# Substitutions in a nanobody modelled against a DUF4878 protein

The target was a DUF4878 domain-containing protein from the Nitrospinae/Tectomicrobia group.

Target sequence: MAHLRSIRVGLAVGILGLWACGPGASTPEGIARRFMDRYYVAIDLRGARELCTGLALSKIDQQLELTRGVEINLDTRKPDVRYRLVDFKERGKLRKVFLFEGEVRVPKAGTYKKRCLITLREKGGAWKVSNFADQDTS

Starting nanobody, numbered sequentially along the chain: QVQLVESGGGLVQAGGSLRLSCAASGSLGSIPIMGWYRQAPGKQRELVAAILNWHIIIYADSVKGRFTLSRDNAKNTVYLQMNSLKPEDTAVYYCNVGNNKSYWGQGTQVTVSS

Here is the predicted structure of the unmutated complex.
Amino acid sequence: MAHLRSIRVGLAVGILGLWACGPGASTPEGIARRFMDRYYVAIDLRGARELCTGLALSKIDQQLELTRGVEINLDTRKPDVRYRLVDFKERGKLRKVFLFEGEVRVPKAGTYKKRCLITLREKGGAWKVSNFADQDTS
Amino acid sequence: QVQLVESGGGLVQAGGSLRLSCAASGSLGSIPIMGWYRQAPGKQRELVAAILNWHIIIYADSVKGRFTLSRDNAKNTVYLQMNSLKPEDTAVYYCNVGNNKSYWGQGTQVTVSS
Repeated sequence: MAHLRSIRVGLAVGILGLWACGPGASTPEGIARRFMDRYYVAIDLRGARELCTGLALSKIDQQLELTRGVEINLDTRKPDVRYRLVDFKERGKLRKVFLFEGEVRVPKAGTYKKRCLITLREKGGAWKVSNFADQDTS
Repeated sequence: QVQLVESGGGLVQAGGSLRLSCAASGSLGSIPIMGWYRQAPGKQRELVAAILNWHIIIYADSVKGRFTLSRDNAKNTVYLQMNSLKPEDTAVYYCNVGNNKSYWGQGTQVTVSS
């Protein structure tokens, strides 16, 4: 912060607004991408839980119960997951649905294409993931 | 309604091997969490191994390197290959399938004699 690499950066601090225009962390798409990052990429169930309500919350809580006593850490054999947004639809003003396609690379087993639907619902001015489900890619 | 059929338990000497299988049928949905739990007398049920999301396999520390979990998606069946068995592996082993609800098998006894 105190290290301004160039005069251009120092003069634009108030106008640059990168924090104000940020990556869209609170927008529906931003929350959906954070869920993808936490749940599918990092396998961070507790972090994913923070973004959830409804059926999504119930699914995460069930998985936390079923995995109690085992840490998912750097030594866990996790697939390499990359994803992209494929489609977006609105279902009324309070519900948004994102279709992601994931490429899952599993060492010694190959690369797989997977799809998931992430459903968000607005309640009380906040967007939360209300459901997530794998979708058949065929 | 989901139904689970477990098999493969039994009596084995320490250092031996067993292979458990669990076949799931019914209204499973797309890809559930599937795995094995065990409960020894006087102890709480604990996770042994499970398949989570998109090919993630997790193991309890006590079984890493000795047990291998695999899945046959065409048959909705998971297998637990248990090698280098120890007396402390003696327990009833339960298959579990879960999503927003948890389904348990009847359990299969594994007994490892010293």

Every structure and outcome here reflects how a predictive model saw the interface, and none was measured in a laboratory.

## 1. Ile58 to Pro and Ser102 to Thr

Changing the binder's Ile58 to Pro and Ser102 to Thr was strongly disfavored by the calculation. Ile58, in CDR2, had rested against target Thr67, Val70 and Ile72, while Ser102, in CDR3, had grazed target Gln62 and Leu66. The new design could not be placed reliably on the target. Proline may have distorted the backbone beside a hydrophobic patch, but the substitutions could not be judged separately. The starting sequence remained the working design.

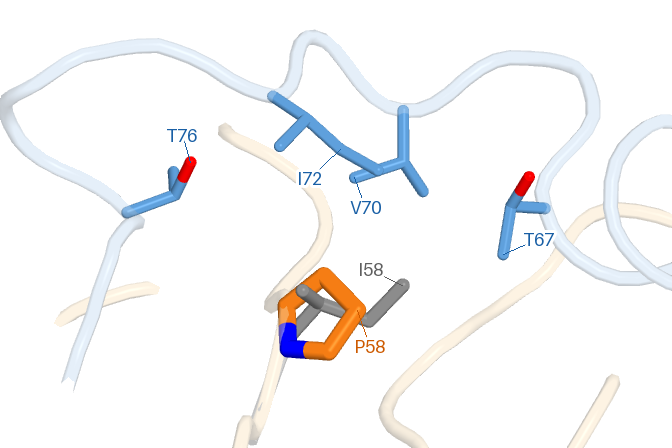
Ile58 to Pro near target Thr67, Val70 and Ile72, with the old side chain gray, the new one orange and target residues blue. Here and below, any dashes link polar atoms that lie close in one sampled model; only those that persist from model to model count as bonds in the text.

## 2. Gly98 to Phe

The calculation was indifferent to Gly98 to Phe in CDR3. Glycine had made no consistent contact, whereas the ring lay against Lys59, Gln62, Gln63 and Leu66 on a target helix. Binder Ile33 also reached target Gln63, and binder Asn100 hydrogen-bonded to target Lys59. The added contacts brought no advantage, so glycine stayed.

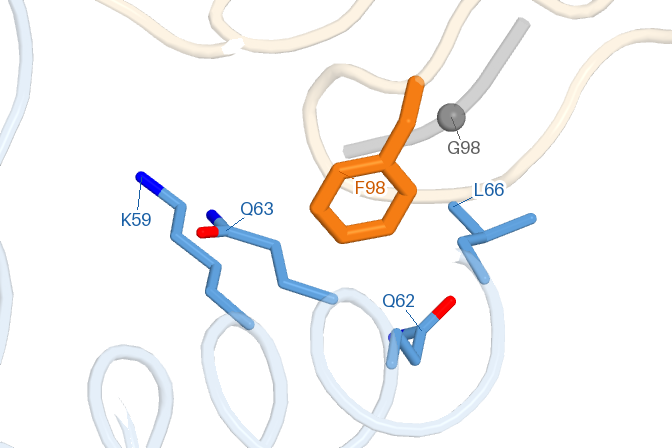
Gly98 to Phe beside target Lys59, Gln62, Gln63 and Leu66.

## 3. Gly29 to Ser

Gly29 to Ser, in CDR1, was favored by the calculation and entered the working design. Glycine had had no lasting partner, and serine only brushed target Asp136. Elsewhere, binder Ile33 gained contact with target Gln63, and binder Asn96 with target Leu66. Because serine restricts a backbone more than glycine does, the benefit may have come from steadying the loop.

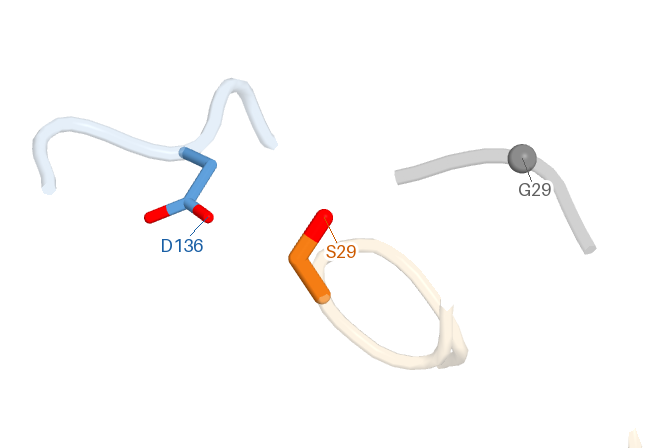
Gly29 to Ser near target Asp136, with the old binder laid onto the new pose.

## 4. His55 to Tyr

Replacing His55 with Tyr in CDR2 left the assessment about the same. Histidine had leaned on target Val106, Tyr112 and Lys114. Tyrosine instead met target Ile43, Pro79 and Val104 and hydrogen-bonded to the backbone of target Tyr40. One set of partners had apparently been traded for a comparable one, and histidine was retained.

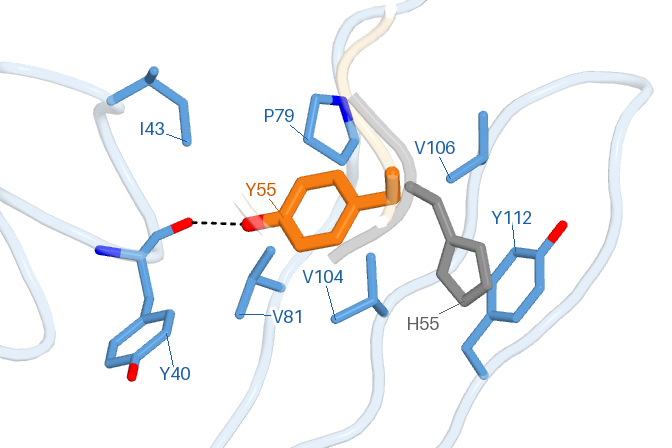
His55 to Tyr among target Tyr40, Ile43, Pro79, Val104, Val106 and Tyr112.

## 5. Pro32 to Leu

The calculation favored Pro32 to Leu in CDR1. Proline had only skimmed target Tyr39 and Gln63. Leucine settled against target Lys59, Gln63 and Phe132, and its backbone hydrogen-bonded to Gln63. Its longer hydrophobic side chain probably suited the phenyl ring and the aliphatic stem of the lysine, and unlike proline it had a backbone NH to offer.

Binder Ile33 lost target Gln63, but in CDR3 Asn100 gained target Ser58 and Lys59, and Ser102 closed on target Gln62. Leu32 was carried forward.

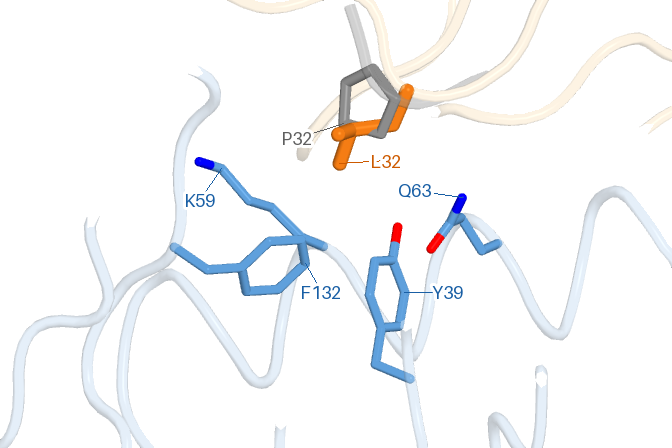
Pro32 to Leu near target Tyr39, Lys59, Gln63 and Phe132.

## 6. His55 to Tyr and Ser102 to Asn

Together, His55 to Tyr and Ser102 to Asn were disfavored. Tyrosine kept histidine's contacts with target Val106 and Tyr112 but exchanged Lys114 for Val104. Asparagine, like serine, touched target Gln62 and Leu66. Binder Asn53 and Trp54 lost their hydrogen bonds to target Asp134, and binder Asn100 left target Ser58. These losses may have mattered, though this design alone could not assign them to either substitution. Neither was kept.

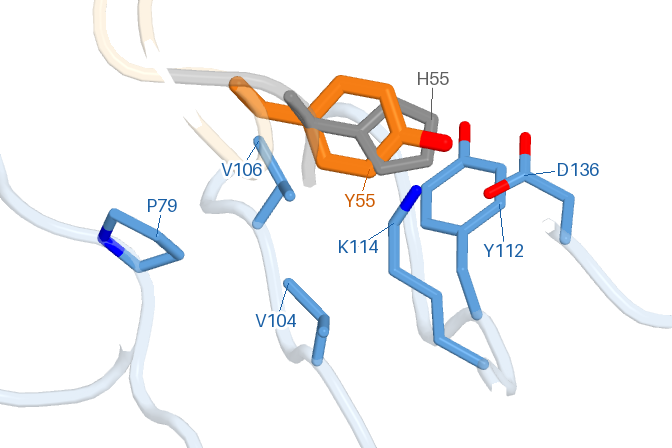
His55 to Tyr near target Val104, Val106, Tyr112 and Lys114.

## 7. Ser30 to Asn

Ser30 to Asn, in CDR1, made no real difference to the calculation. Both small polar side chains had only glancing contact with target Asp134, suggesting a position at the rim of the interface. Serine stayed.

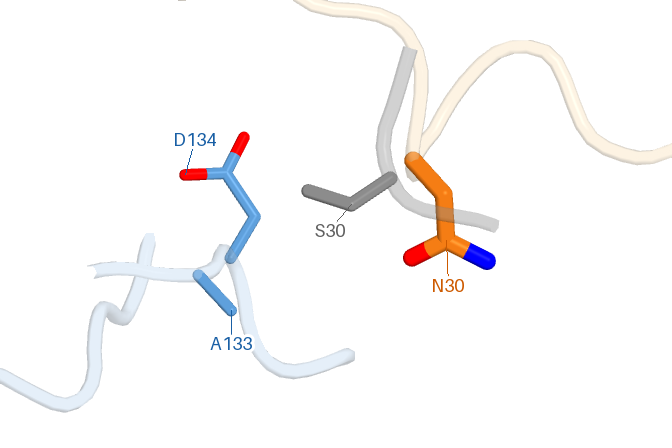
Ser30 to Asn near target Ala133 and Asp134.

## 8. Gly98 to Phe

With Ser29 and Leu32 in place, Gly98 to Phe was neither favored nor disfavored. Where glycine had grazed target Leu66, the ring covered target Lys59, Gln62, Gln63 and Leu66. Binder Ser30 gained a hydrogen bond to the backbone of target Asp134, and binder Ile33 regained target Gln63. However, binder His55, Asn96 and Asn100 lost target Lys114, Leu66 and Leu55, respectively. Gains and losses may have cancelled, and the working design stood.

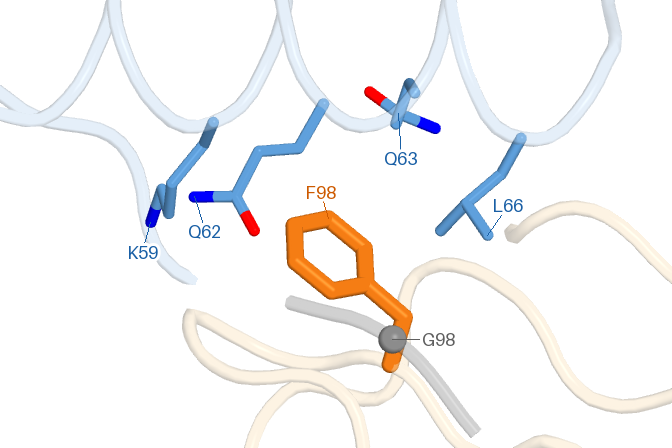
Gly98 to Phe facing target Lys59, Gln62, Gln63 and Leu66.

## 9. His55 to Gly

His55 to Gly came out level with the working design. Removing the ring gave up contacts with target Val106 and Lys114 and left only a faint one with Tyr112. Binder Asn53 gained target Ile43 while losing its hydrogen bond to target Asp134. The histidine thus appeared dispensable here, although it was kept.

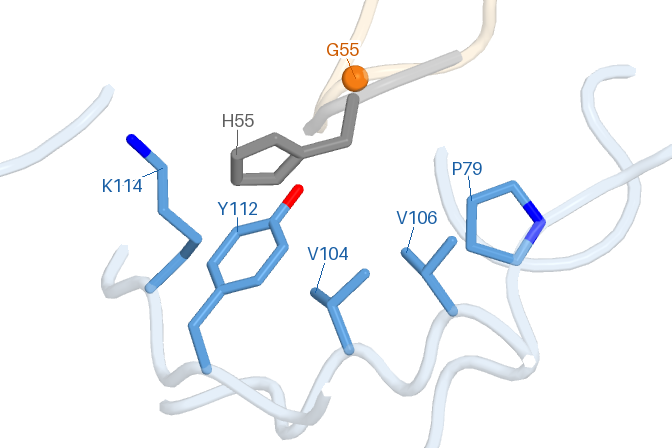
His55 to Gly near target Val106, Tyr112 and Lys114.

## 10. Trp54 to Gly

The calculation showed no clear preference when Trp54, in CDR2, was changed to Gly. Tryptophan had nestled among target Tyr40, Val81, Gly102, Val104, Lys114 and Cys116, mostly strand residues, and hydrogen-bonded to target Asp134. Glycine made no dependable contact, and binder Asn53 also lost its bond to Asp134.

Binder Leu52 reached target Thr67, while binder His55 gained target Val104 and a hydrogen bond to Asp136. These neighbors may have compensated, but the contacts did not fully explain why so large a ring could go unmissed. Trp54 remained.

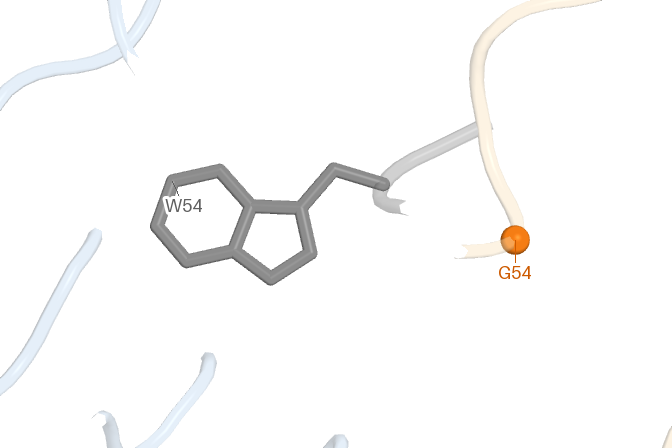
Trp54 to Gly, with the old binder laid onto the new pose and no target residue close enough to be drawn.

## 11. Ser102 to Asn

On its own, Ser102 to Asn was disfavored by the calculation and was dropped. Asparagine preserved serine's contacts with target Gln62 and Leu66. Binder His55 gained target Val104, and binder Asn100 lost target Ser58. The larger amide may have fitted less comfortably against the helix. This substitution was also enough to account for the decline in design 6.

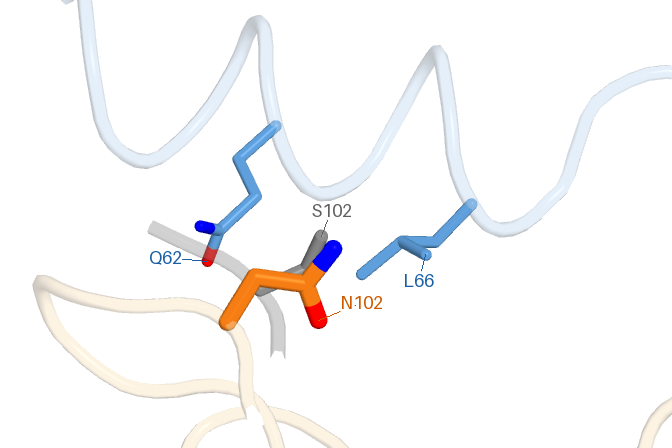
Ser102 to Asn beside target Gln62 and Leu66.

## 12. His55 to Tyr and Ile56 to Thr

Pairing His55 to Tyr with Ile56 to Thr in CDR2 was favored, and both joined the working design. Tyrosine held histidine's contacts with target Val106, Tyr112 and Lys114 and added Val104, as suited a broader ring on a largely hydrophobic surface. Threonine kept isoleucine's contact with target Ile43 but released Pro79.

Tyrosine alone had been neutral in an earlier background, so the smaller neighbor may have helped it settle. Thr56 was never tested alone, however, and the credit belonged to the pair.

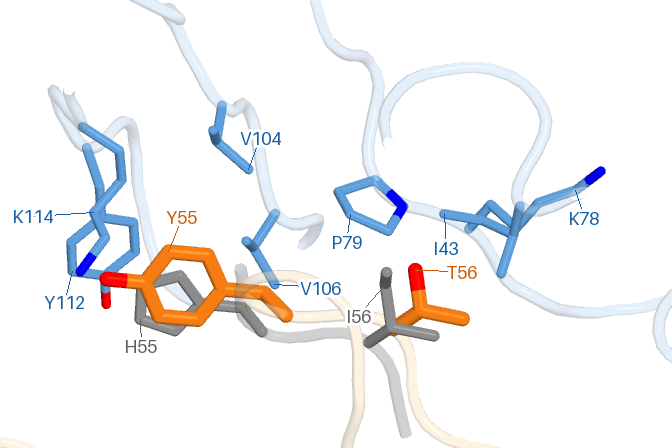
His55 to Tyr and Ile56 to Thr near target Ile43, Pro79, Val104, Val106, Tyr112 and Lys114.

## 13. Trp54 to Met and Ser102 to His

The calculation heavily disfavored Trp54 to Met combined with Ser102 to His. Methionine held none of tryptophan's target contacts, which by then included Met36, and histidine only brushed target Gln62 and Leu66. Binder Leu32, Asn96 and Asn100 lost target Phe132, Leu66 and Leu55, respectively, despite gains elsewhere such as binder Leu52 meeting target Ile72. Since glycine had been tolerated at position 54, suspicion fell on His102 or the combination. Both substitutions were discarded.

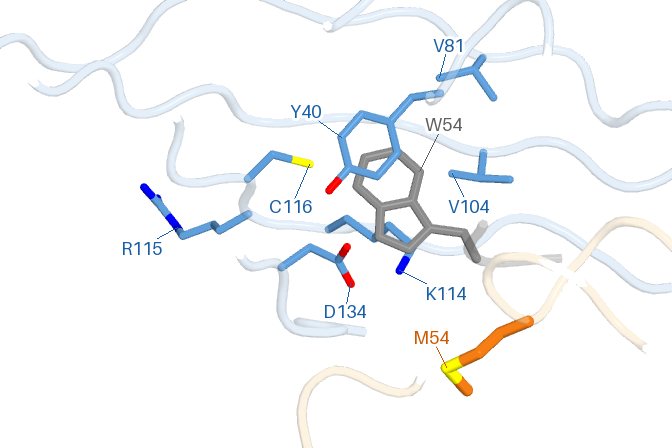
Trp54 to Met near target Tyr40, Val81, Val104, Lys114, Cys116 and Asp134.

## 14. Gly98 to Phe

In the updated working design, Gly98 to Phe again drew a neutral verdict. The ring replaced glycine's slight touch on target Leu66 with contacts to Lys59, Gln62, Gln63 and Leu66, and binder Ser30 bonded to the backbone of target Asp134. Binder Asn96 lost target Leu66, and binder Asn100 lost target Leu55 and Ser58. Phenylalanine seemed to take over from its neighbors on the helix, and it was not adopted.

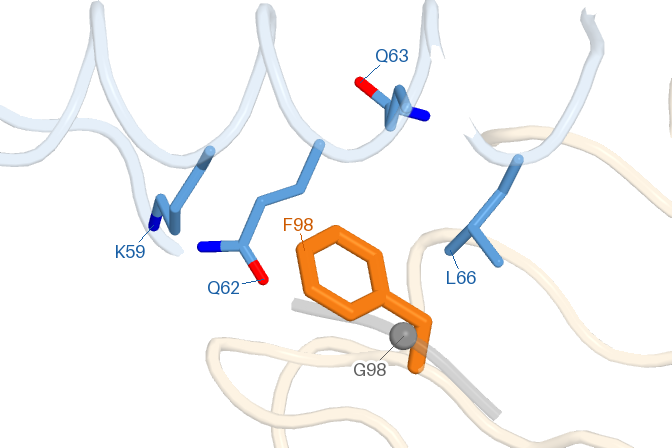
Gly98 to Phe against target Lys59, Gln62, Gln63 and Leu66.

## 15. Thr56 to Lys and Ser102 to Gln

Thr56 to Lys with Ser102 to Gln was sharply disfavored. Lysine extended beyond threonine's partner, target Ile43, to target Lys78 and Pro79. Glutamine kept target Leu66 but lost Gln62, while binder Asn100 left target Ser58 and formed a backbone hydrogen bond to Gln62. Like charges meeting at Lys78, extra bulk at position 102, or both could have been responsible. The working design was unchanged.

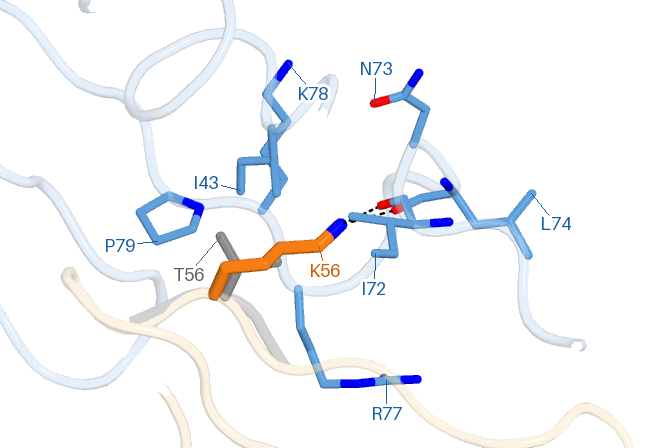
Thr56 to Lys near target Ile43, Lys78 and Pro79.

## 16. Ser30 to Asn

The calculation again saw little to choose when Ser30 was changed to Asn. Serine now had no regular partner, and asparagine reached target Ala133. This peripheral contact apparently added little, so serine was retained.

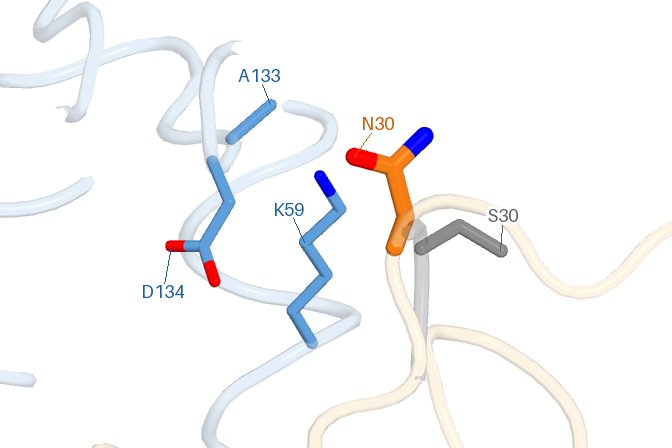
Ser30 to Asn near target Lys59, Ala133 and Asp134.

## 17. Thr56 to Trp and Ser102 to Gln

Thr56 to Trp alongside Ser102 to Gln was disfavored by a wide margin and set aside. Tryptophan kept target Ile43 and added Ile72, Lys78 and Pro79, while glutamine retained target Gln62 and Leu66. Binder Leu52 and Trp54 made new contacts, but binder Asn96 lost target Leu66 and binder Asn100 lost target Leu55 and Ser58. Charge repulsion could not explain this decline, which pointed toward the Gln102 shared with design 15, or toward bulk at position 56.

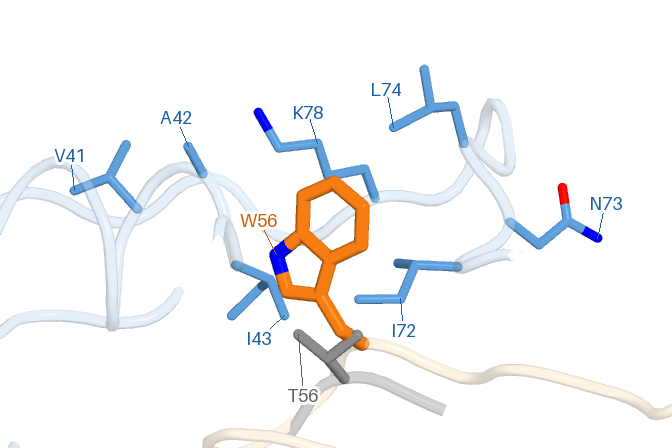
Thr56 to Trp near target Ile43, Ile72 and Lys78.

## 18. Leu52 to Ser and Ser102 to Ile

The calculation strongly disfavored Leu52 to Ser, in CDR2, together with Ser102 to Ile. Leucine had lightly touched target Ile43, Gln63, Thr67 and Ile72, and serine held none of them. Isoleucine still met target Gln62 and Leu66.

CDR2 appeared to shift, with binder Asn53 bonding to target Lys114 and binder Ile57 to target Arg77. Meanwhile, binder Ile33, Tyr55 and Asn100 lost target Leu66, Val104 and Ser58, respectively. Either substitution might have unsettled the fit, and neither was kept.

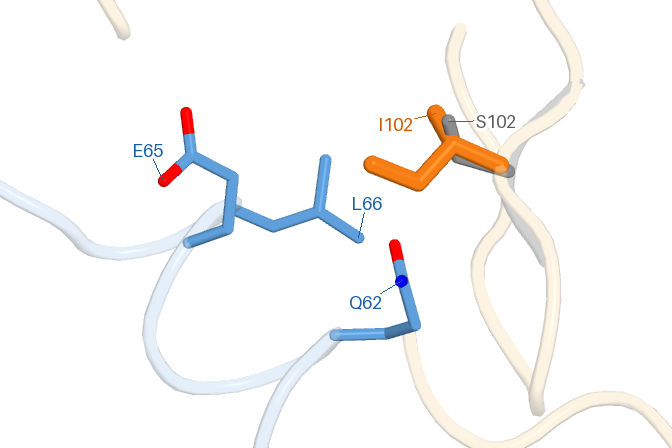
Ser102 to Ile near target Gln62, Glu65 and Leu66.

## The best design and what the predictions favored

Design 12 was the best overall, carrying Ser29, Leu32, Tyr55 and Thr56. The calculation favored it greatly over the start and modelled its interface with confidence.

Final sequence: QVQLVESGGGLVQAGGSLRLSCAASGSLSSILIMGWYRQAPGKQRELVAAILNWYTIIYADSVKGRFTLSRDNAKNTVYLQMNSLKPEDTAVYYCNVGNNKSYWGQGTQVTVSS

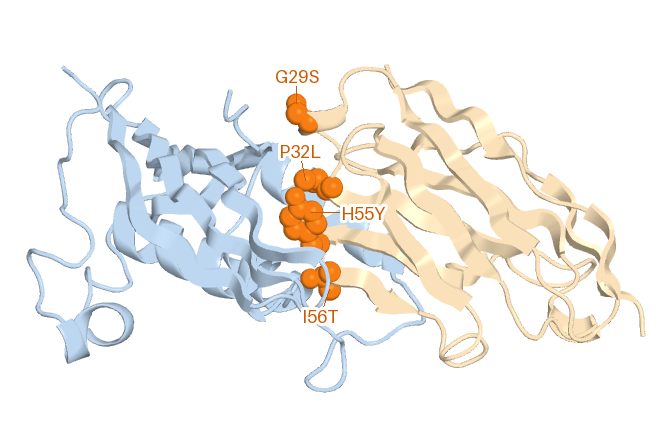
The final complex, with the target pale blue, the binder pale orange and side chains that differ from the start as orange spheres.

Much of the predicted interface lay along the target helix bearing Leu66. That residue was surrounded by binder Ile33, Tyr37, Asn96, Ser102 and Trp104, with Tyr37 also hydrogen-bonding to its backbone. Hydrophobic Leu47 and Ile58 of the binder covered target Thr67 and Val70. The binder's polar Asn53 bonded to target Tyr39 and Gln63, and its Asn100 lay against target Leu55, Ser58 and Lys59. Most of these positions were never varied, so their importance was inferred from contacts alone.

The predictions favored serine over glycine at binder position 29, and hydrophobic leucine at 32 to meet target Lys59, Gln63 and Phe132. In CDR2 they favored aromatic Tyr55, facing target Val104, Val106 and Tyr112, paired with compact Thr56 against target Ile43. Trp54 made extensive contact with the target strands, yet glycine was tolerated there. Phe98 and Asn30 offered no predicted gain.

The clearest preference was for keeping a small serine at binder position 102, beside target Gln62 and Leu66. Every design with a larger residue there was disfavored, although only asparagine was tested alone. Pro58, Ser52, Met54, and Lys or Trp at 56 appeared only alongside such a change, so the predictions argued for avoiding those combinations without settling the cost of each substitution.